Minibinder variants against an HD-GYP domain-containing protein

The target was an HD-GYP domain-containing protein from Gammaproteobacteria.

Target sequence: MAEATGRKPPEEVKKPEYSYTANALIEAYDVISRSRRYEQGAPLALGIADLNAYCEQYELPVERYIFNAVIFDLDNQFIDEAYKKMKKKSA

Starting binder: MSPLKRQLMKLQRMVAFFGKILRSGTPGGRMARLLRRERRIAKREVAYLAPLVAEEEAEAAAAQQ

Predicted structure:
């Protein structure tokens, strides 16, 4: 009885499992990034106020301290790459 | 950059970050178990996407010749 109720539909076999947490964090970063300010064409880093605004409207897939760390890490990489690109253009 | 490659790169970053925060020991108990499981699943997503992106890039390179 219990084993018969555990069968999954065949069509689920053709796609990989989906990491909800990873994809939710990626989407959150994309949403927050829409609020990014720019100064003379250079992107400014996201701040805690930007994250706070998101957290007021959306449930988080992880505890807040982890959410903050992930979003800031993603943003640090974006800012670093943007400044590298600007340095190459100035050379 | 294609949407598929963009997704692949984002997932790779998440896998790396989950590993980093787990090694720090900061998450405990239930949260650590969640992150380990989600990291494992994300690694499988990366393994699925990586050959698709590689094929996409190989086709683009062949078209330039």
């Amino acid at each position: 009885m219990a084993e018969a109720t555990g069968r999954k539909p065949p069509e689920e076999v053709k796609k990989p499992e989906y990491s909800y947490t990873a994809n939710a964090l990626i989407e959150a970063y994309d949403v927050i990034s829409r609020s990014r300010r720019y100064e003379q064409g250079a992107p400014l880093a996201l701040g805690i106020a930007d994250l706070n605004a998101y957290c007021e409207q959306y449930e988080l897939p992880v505890e807040r301290y982890i959410f903050n760390a992930v979003i800031f890490d993603l943003d640090n990489q974006f800012i670093d790459e943007a400044y590298k690109k600007m340095k190459k253009k100035s050379a | 950059m294609s949407p598929l490659k963009r997704q692949l790169m984002k997932l790779q970053r998440m896998v790396a970050f989950f590993g980093k925060i787990l090694r720090s020991g900061t998450p405990g108990g239930r949260m650590a178990r969640l992150l380990r499981r989600e990291r494992r699943i994300a690694k499988r997503e990366v393994a699925y996407l990586a050959p698709l992106v590689a094929e996409e890039e190989a086709e683009a390179a062949a078209a330039q010749q």

All structures and outcomes here were computed, and none has been checked by experiment.

The first trial made P27V in the binder's loop, where Pro27 only grazed target Tyr65 and Ile66. All told, the variant was predicted to bind more weakly than the starting design. It could not be placed reliably on the target, so its contacts offered no explanation, though proline's rigidity may have helped shape the loop.

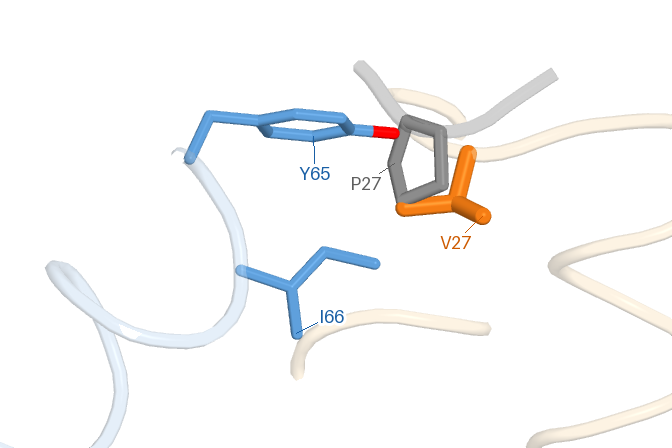
P27V beside target Tyr65 and Ile66, with the old side chain gray, the new one orange and target residues blue. Each close-up shows one of several predicted models, with close polar atoms joined by dashes; a bond that most other predictions lack is treated as absent in the text.

M14Q changed a methionine in the binder's first helix that lay against target Ala22, Leu25, Ile26 and Val70. The variant's affinity was estimated to be far lower than that of the starting design. No dependable pose emerged, but a polar amide would probably pay to shed its water among these nonpolar side chains.

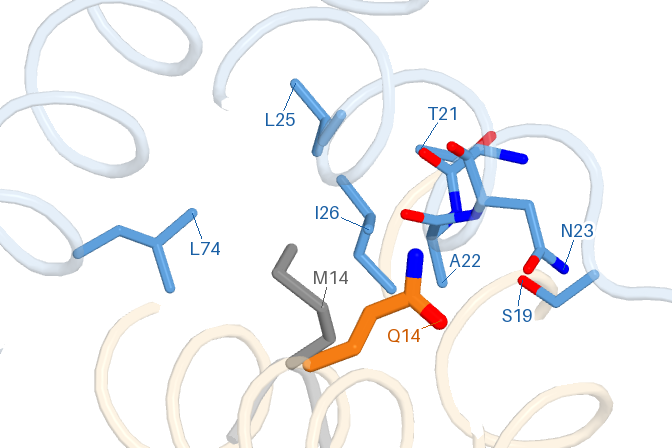
M14Q laid onto the earlier design's pose, near target Ala22, Leu25, Ile26 and Leu74.

T26R replaced a binder loop threonine that rested on target Tyr65. By the model's reckoning, this variant was a stronger binder, and it became the best design so far. Arg26 kept the packing and made a backbone hydrogen bond to Tyr65. Its long side chain and flat, charged tip may have suited the aromatic ring better.

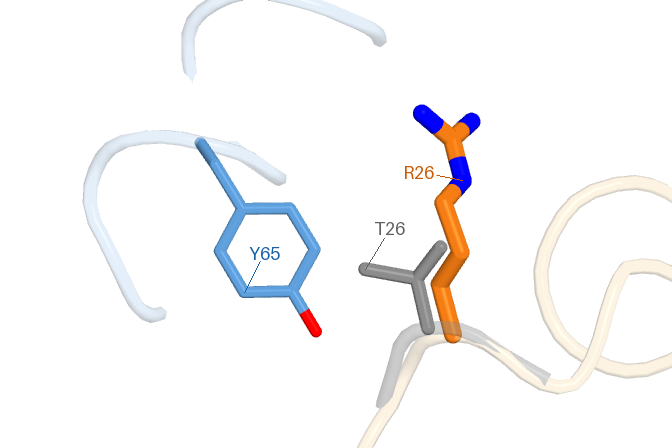
T26R beside target Tyr65.

F17M altered the binder's first helix where Phe17 met target Ala69, Val70 and Asp73. Relative to the best design so far, it was predicted to bind better, and it was carried forward with T26R. Met17 touched the same residues, so the contacts did not explain the gain. A flexible chain may have fitted this helical surface more easily than a rigid ring.

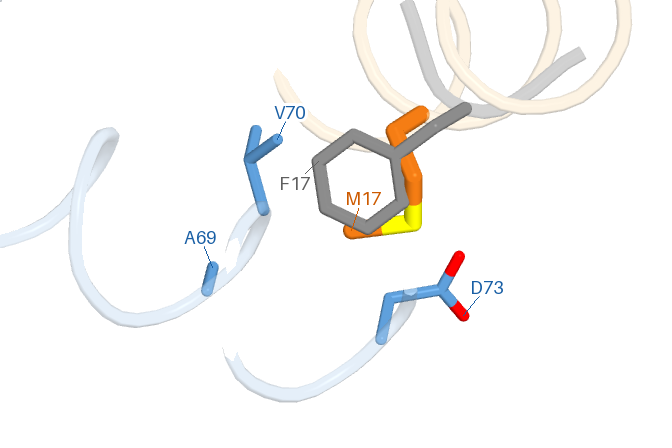
F17M with target Ala69, Val70 and Asp73.

L11P replaced a first-helix leucine that leaned on target Ile26. In the prediction, the edit made binding far worse. Pro11 held no consistent contact, and the binder shifted, losing the salt bridge from its Lys10 to target Asp30 and some packing by its Met14 and Met17. Proline lacks a backbone amide hydrogen and probably distorted the helix.

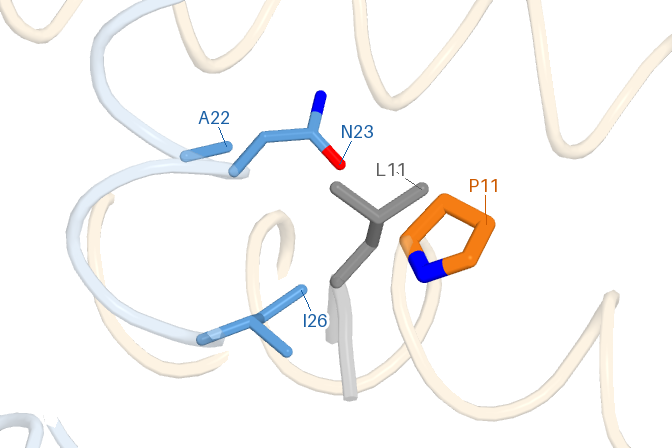
L11P with target Ala22, Asn23 and Ile26.

R13A shortened a first-helix arginine that formed a salt bridge with target Asp73 and lay along Leu74 and Gln77. Overall, the variant was expected to bind more weakly. Ala13 scarcely reached those residues, suggesting that arginine's charge, its length or both had been useful.

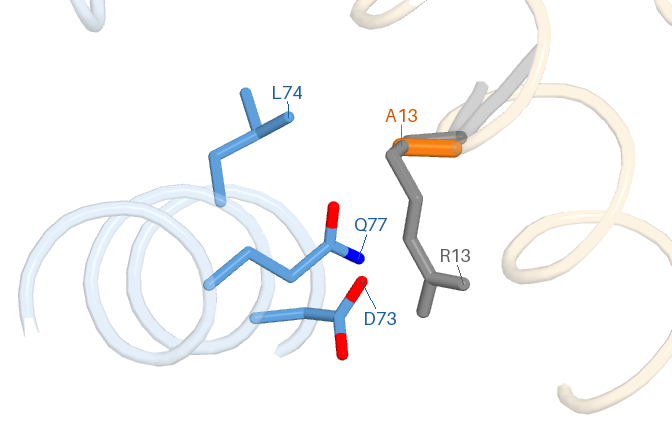
R13A with target Asp73, Leu74 and Gln77.

F18W enlarged a first-helix ring that sat against target Thr21, Ala22 and Leu25. Estimated affinity fell far below that of the best design so far. Trp18 kept target Leu25 and reached Val70 but left Thr21 and Ala22, while binder Met14, Glu38 and Glu45 also lost contacts. The indole was probably too bulky to sit where the phenyl ring had.

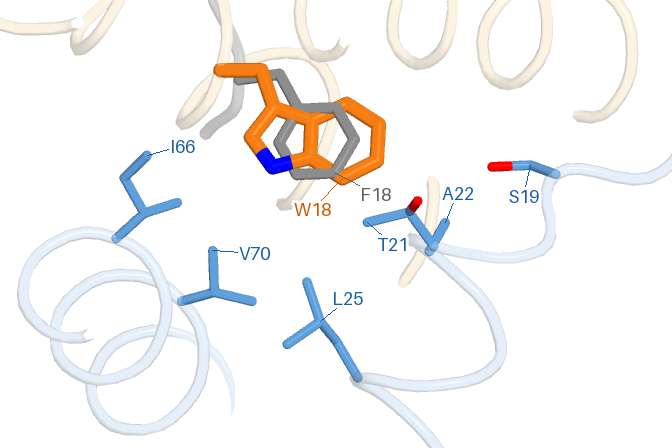
F18W among target Thr21, Ala22, Leu25 and Val70.

P27I returned to the binder's loop proline, now just brushing target Tyr65. The model rated this variant a far weaker binder than the best design so far. Ile27 settled against target Tyr65 and Ile66, but binder Arg26 lost its packing on Tyr65. As with valine, replacing proline may have cost the loop a useful shape.

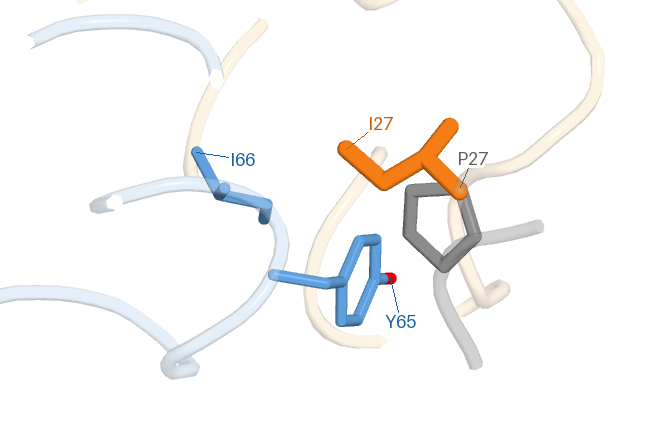
P27I beside target Tyr65 and Ile66.

A42T lay in the binder's second helix, where Ala42 lightly touched target Ser19 and Ala22. Relative to the best design so far, predicted binding was about the same, and the edit was not kept. Thr42 made equally faint contact, and gains and losses among its neighbours may have balanced out.

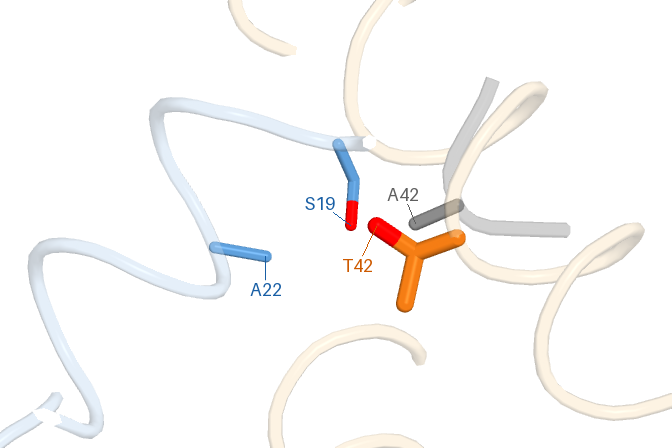
A42T with target Ser19 and Ala22.

R26G removed the binder loop side chain that rested on target Tyr65. The edit made the computed binding worse. Gly26 formed a backbone hydrogen bond to Tyr65 but did not pack against it, and binder Met17 lost target Ala69. Lost packing and a looser loop probably outweighed the contacts gained by binder Arg13 and Pro27.

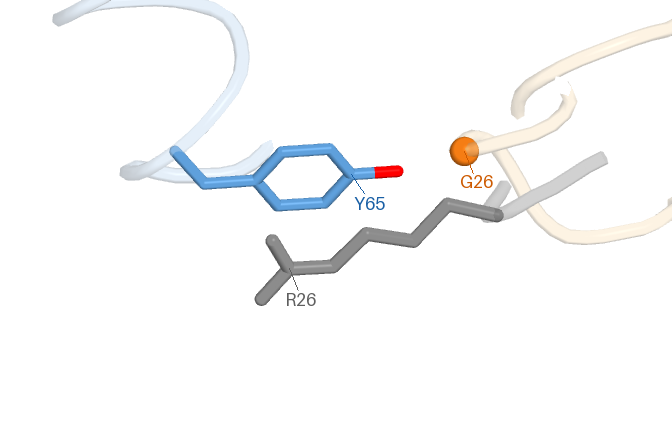
R26G beside target Tyr65.

A42L put leucine in place of the binder alanine that skimmed target Ser19 and Ala22. On balance, the variant was predicted to bind more weakly. Leu42 pressed against Ala22, but binder Ile41 lost target Tyr18 and binder Met14 lost target Leu74. The added bulk may have nudged both binder helices out of their best fit.

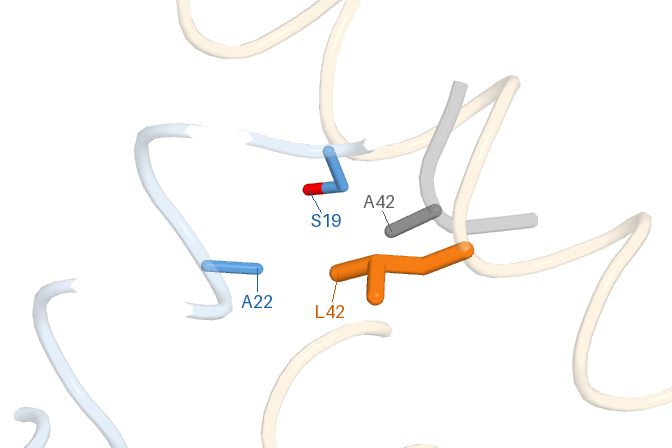
A42L with target Ser19 and Ala22.

A42Q placed glutamine at the same spot beside target Ser19 and Ala22. Its affinity was estimated to be far lower than that of the best design so far. Gln42 hydrogen-bonded to Ser19 and lay against Ala22, yet binder Met14, Met17 and Phe18 all lost some packing. Taken with threonine and leucine, this suggested room for only a small residue, whatever its polarity.

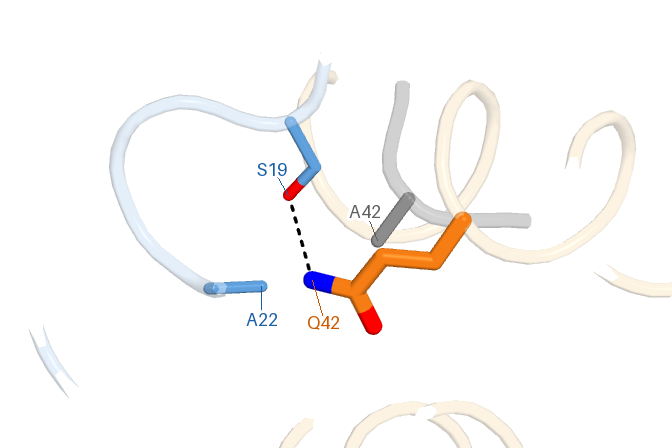
A42Q with target Ser19 and Ala22.

R26M exchanged the binder arginine on target Tyr65 for a long, uncharged side chain. By the model's reckoning, the variant was a weaker binder than the best design so far. Met26 had both the packing and a backbone hydrogen bond to Tyr65, so contacts alone did not account for the drop. Arginine's edge over threonine, glycine and methionine may have come from its guanidinium group, which can interact favorably with aromatic rings.

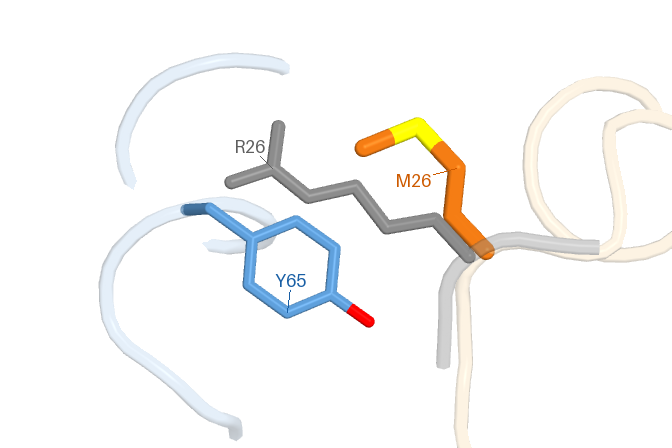
R26M beside target Tyr65.

E45Q neutralized a second-helix glutamate that lay against target Tyr18. Compared with the best design so far, it was expected to bind worse. Gln45 only grazed target Pro16 and Glu17, and binder Met14 and Met17 lost some packing. Since the two side chains are similar in size, the carboxylate itself probably helped seat the binder on this target loop.

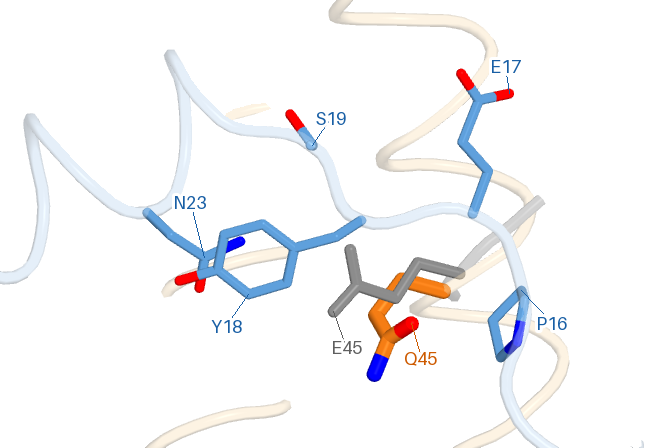
E45Q with target Pro16, Glu17, Tyr18, Ser19 and Asn23.

M14V shortened the binder methionine that by now touched target Ala22, Leu25, Ile26, Val70 and Leu74. The edit improved the predicted binding and was carried forward. Val14 retained Ala22, Ile26 and Leu74, while target Val70 gained contact with binder Phe18 and lost it with binder Met17. Unlike glutamine, valine kept the patch nonpolar, and its compactness may have let Phe18 settle closer.

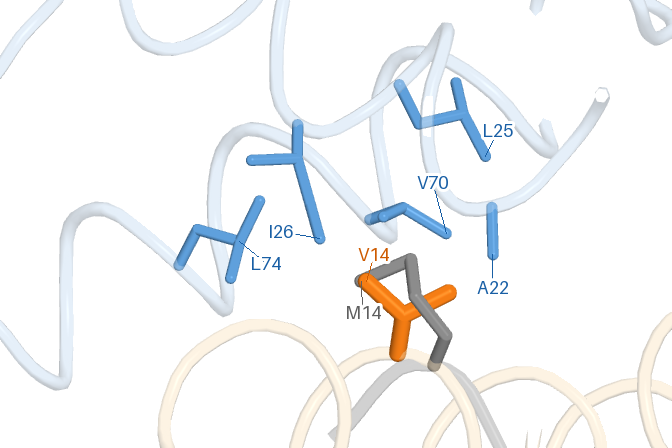
M14V among target Ala22, Leu25, Ile26, Val70 and Leu74.

L35M changed a second-helix leucine in glancing contact with target Val62 and Ile66. All told, the variant was modelled as binding about as well as the best design so far, and it was not kept. Met35 rested on Ile66 and binder Arg44 formed a salt bridge with target Glu17, but binder Phe18 lost target Ala22, perhaps cancelling the gains.

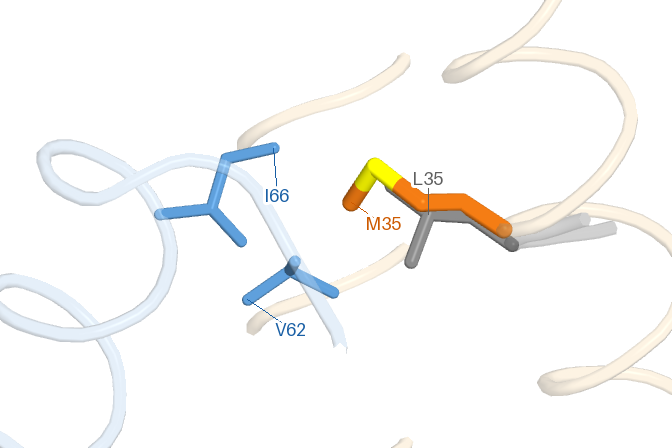
L35M with target Val62 and Ile66.

The best design overall was T26R+F17M+M14V. It had a confidently modelled interface and was predicted to bind far better than the starting design.

Final binder: MSPLKRQLMKLQRVVAMFGKILRSGRPGGRMARLLRRERRIAKREVAYLAPLVAEEEAEAAAAQQ

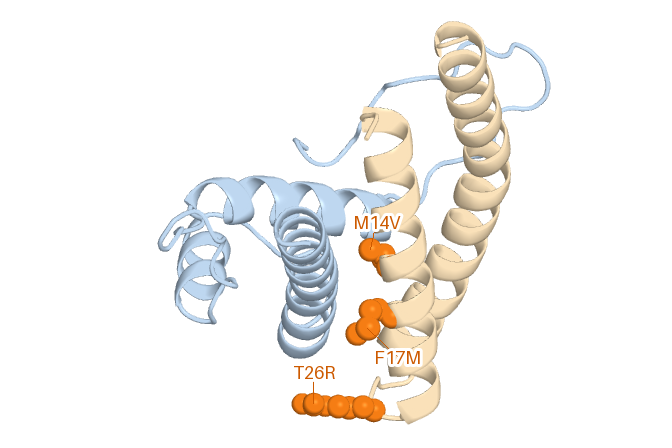
The final complex, with the target pale blue, the binder pale orange and the side chains that differ from the start as orange spheres.

Against this target, the predictions favored an unbroken first helix that laid modestly sized nonpolar side chains on the target's helices. Binder Leu11, Val14, Met17 and Phe18 together covered target Ala22, Leu25, Ile26, Ala69, Val70 and Leu74. Beside them, binder Arg13 paired with target Asp73, and binder Lys10, never varied, with target Asp30. In the binder's loop, the preferred residues were Arg26, on target Tyr65, and Pro27. The second helix did best with a small residue at 42 and glutamate at 45, next to target Tyr18 and Ser19. Binder Glu38 hydrogen-bonded to the target from Ser19 to Thr21, though no edit tested it.

The predictions disfavored proline at binder position 11, a polar amide at 14, tryptophan at 18, branched side chains at 27, long ones at 42, and loss of the charged residues at 13, 26 or 45. A new contact at the edited position was not enough by itself, since it often came with lost packing elsewhere.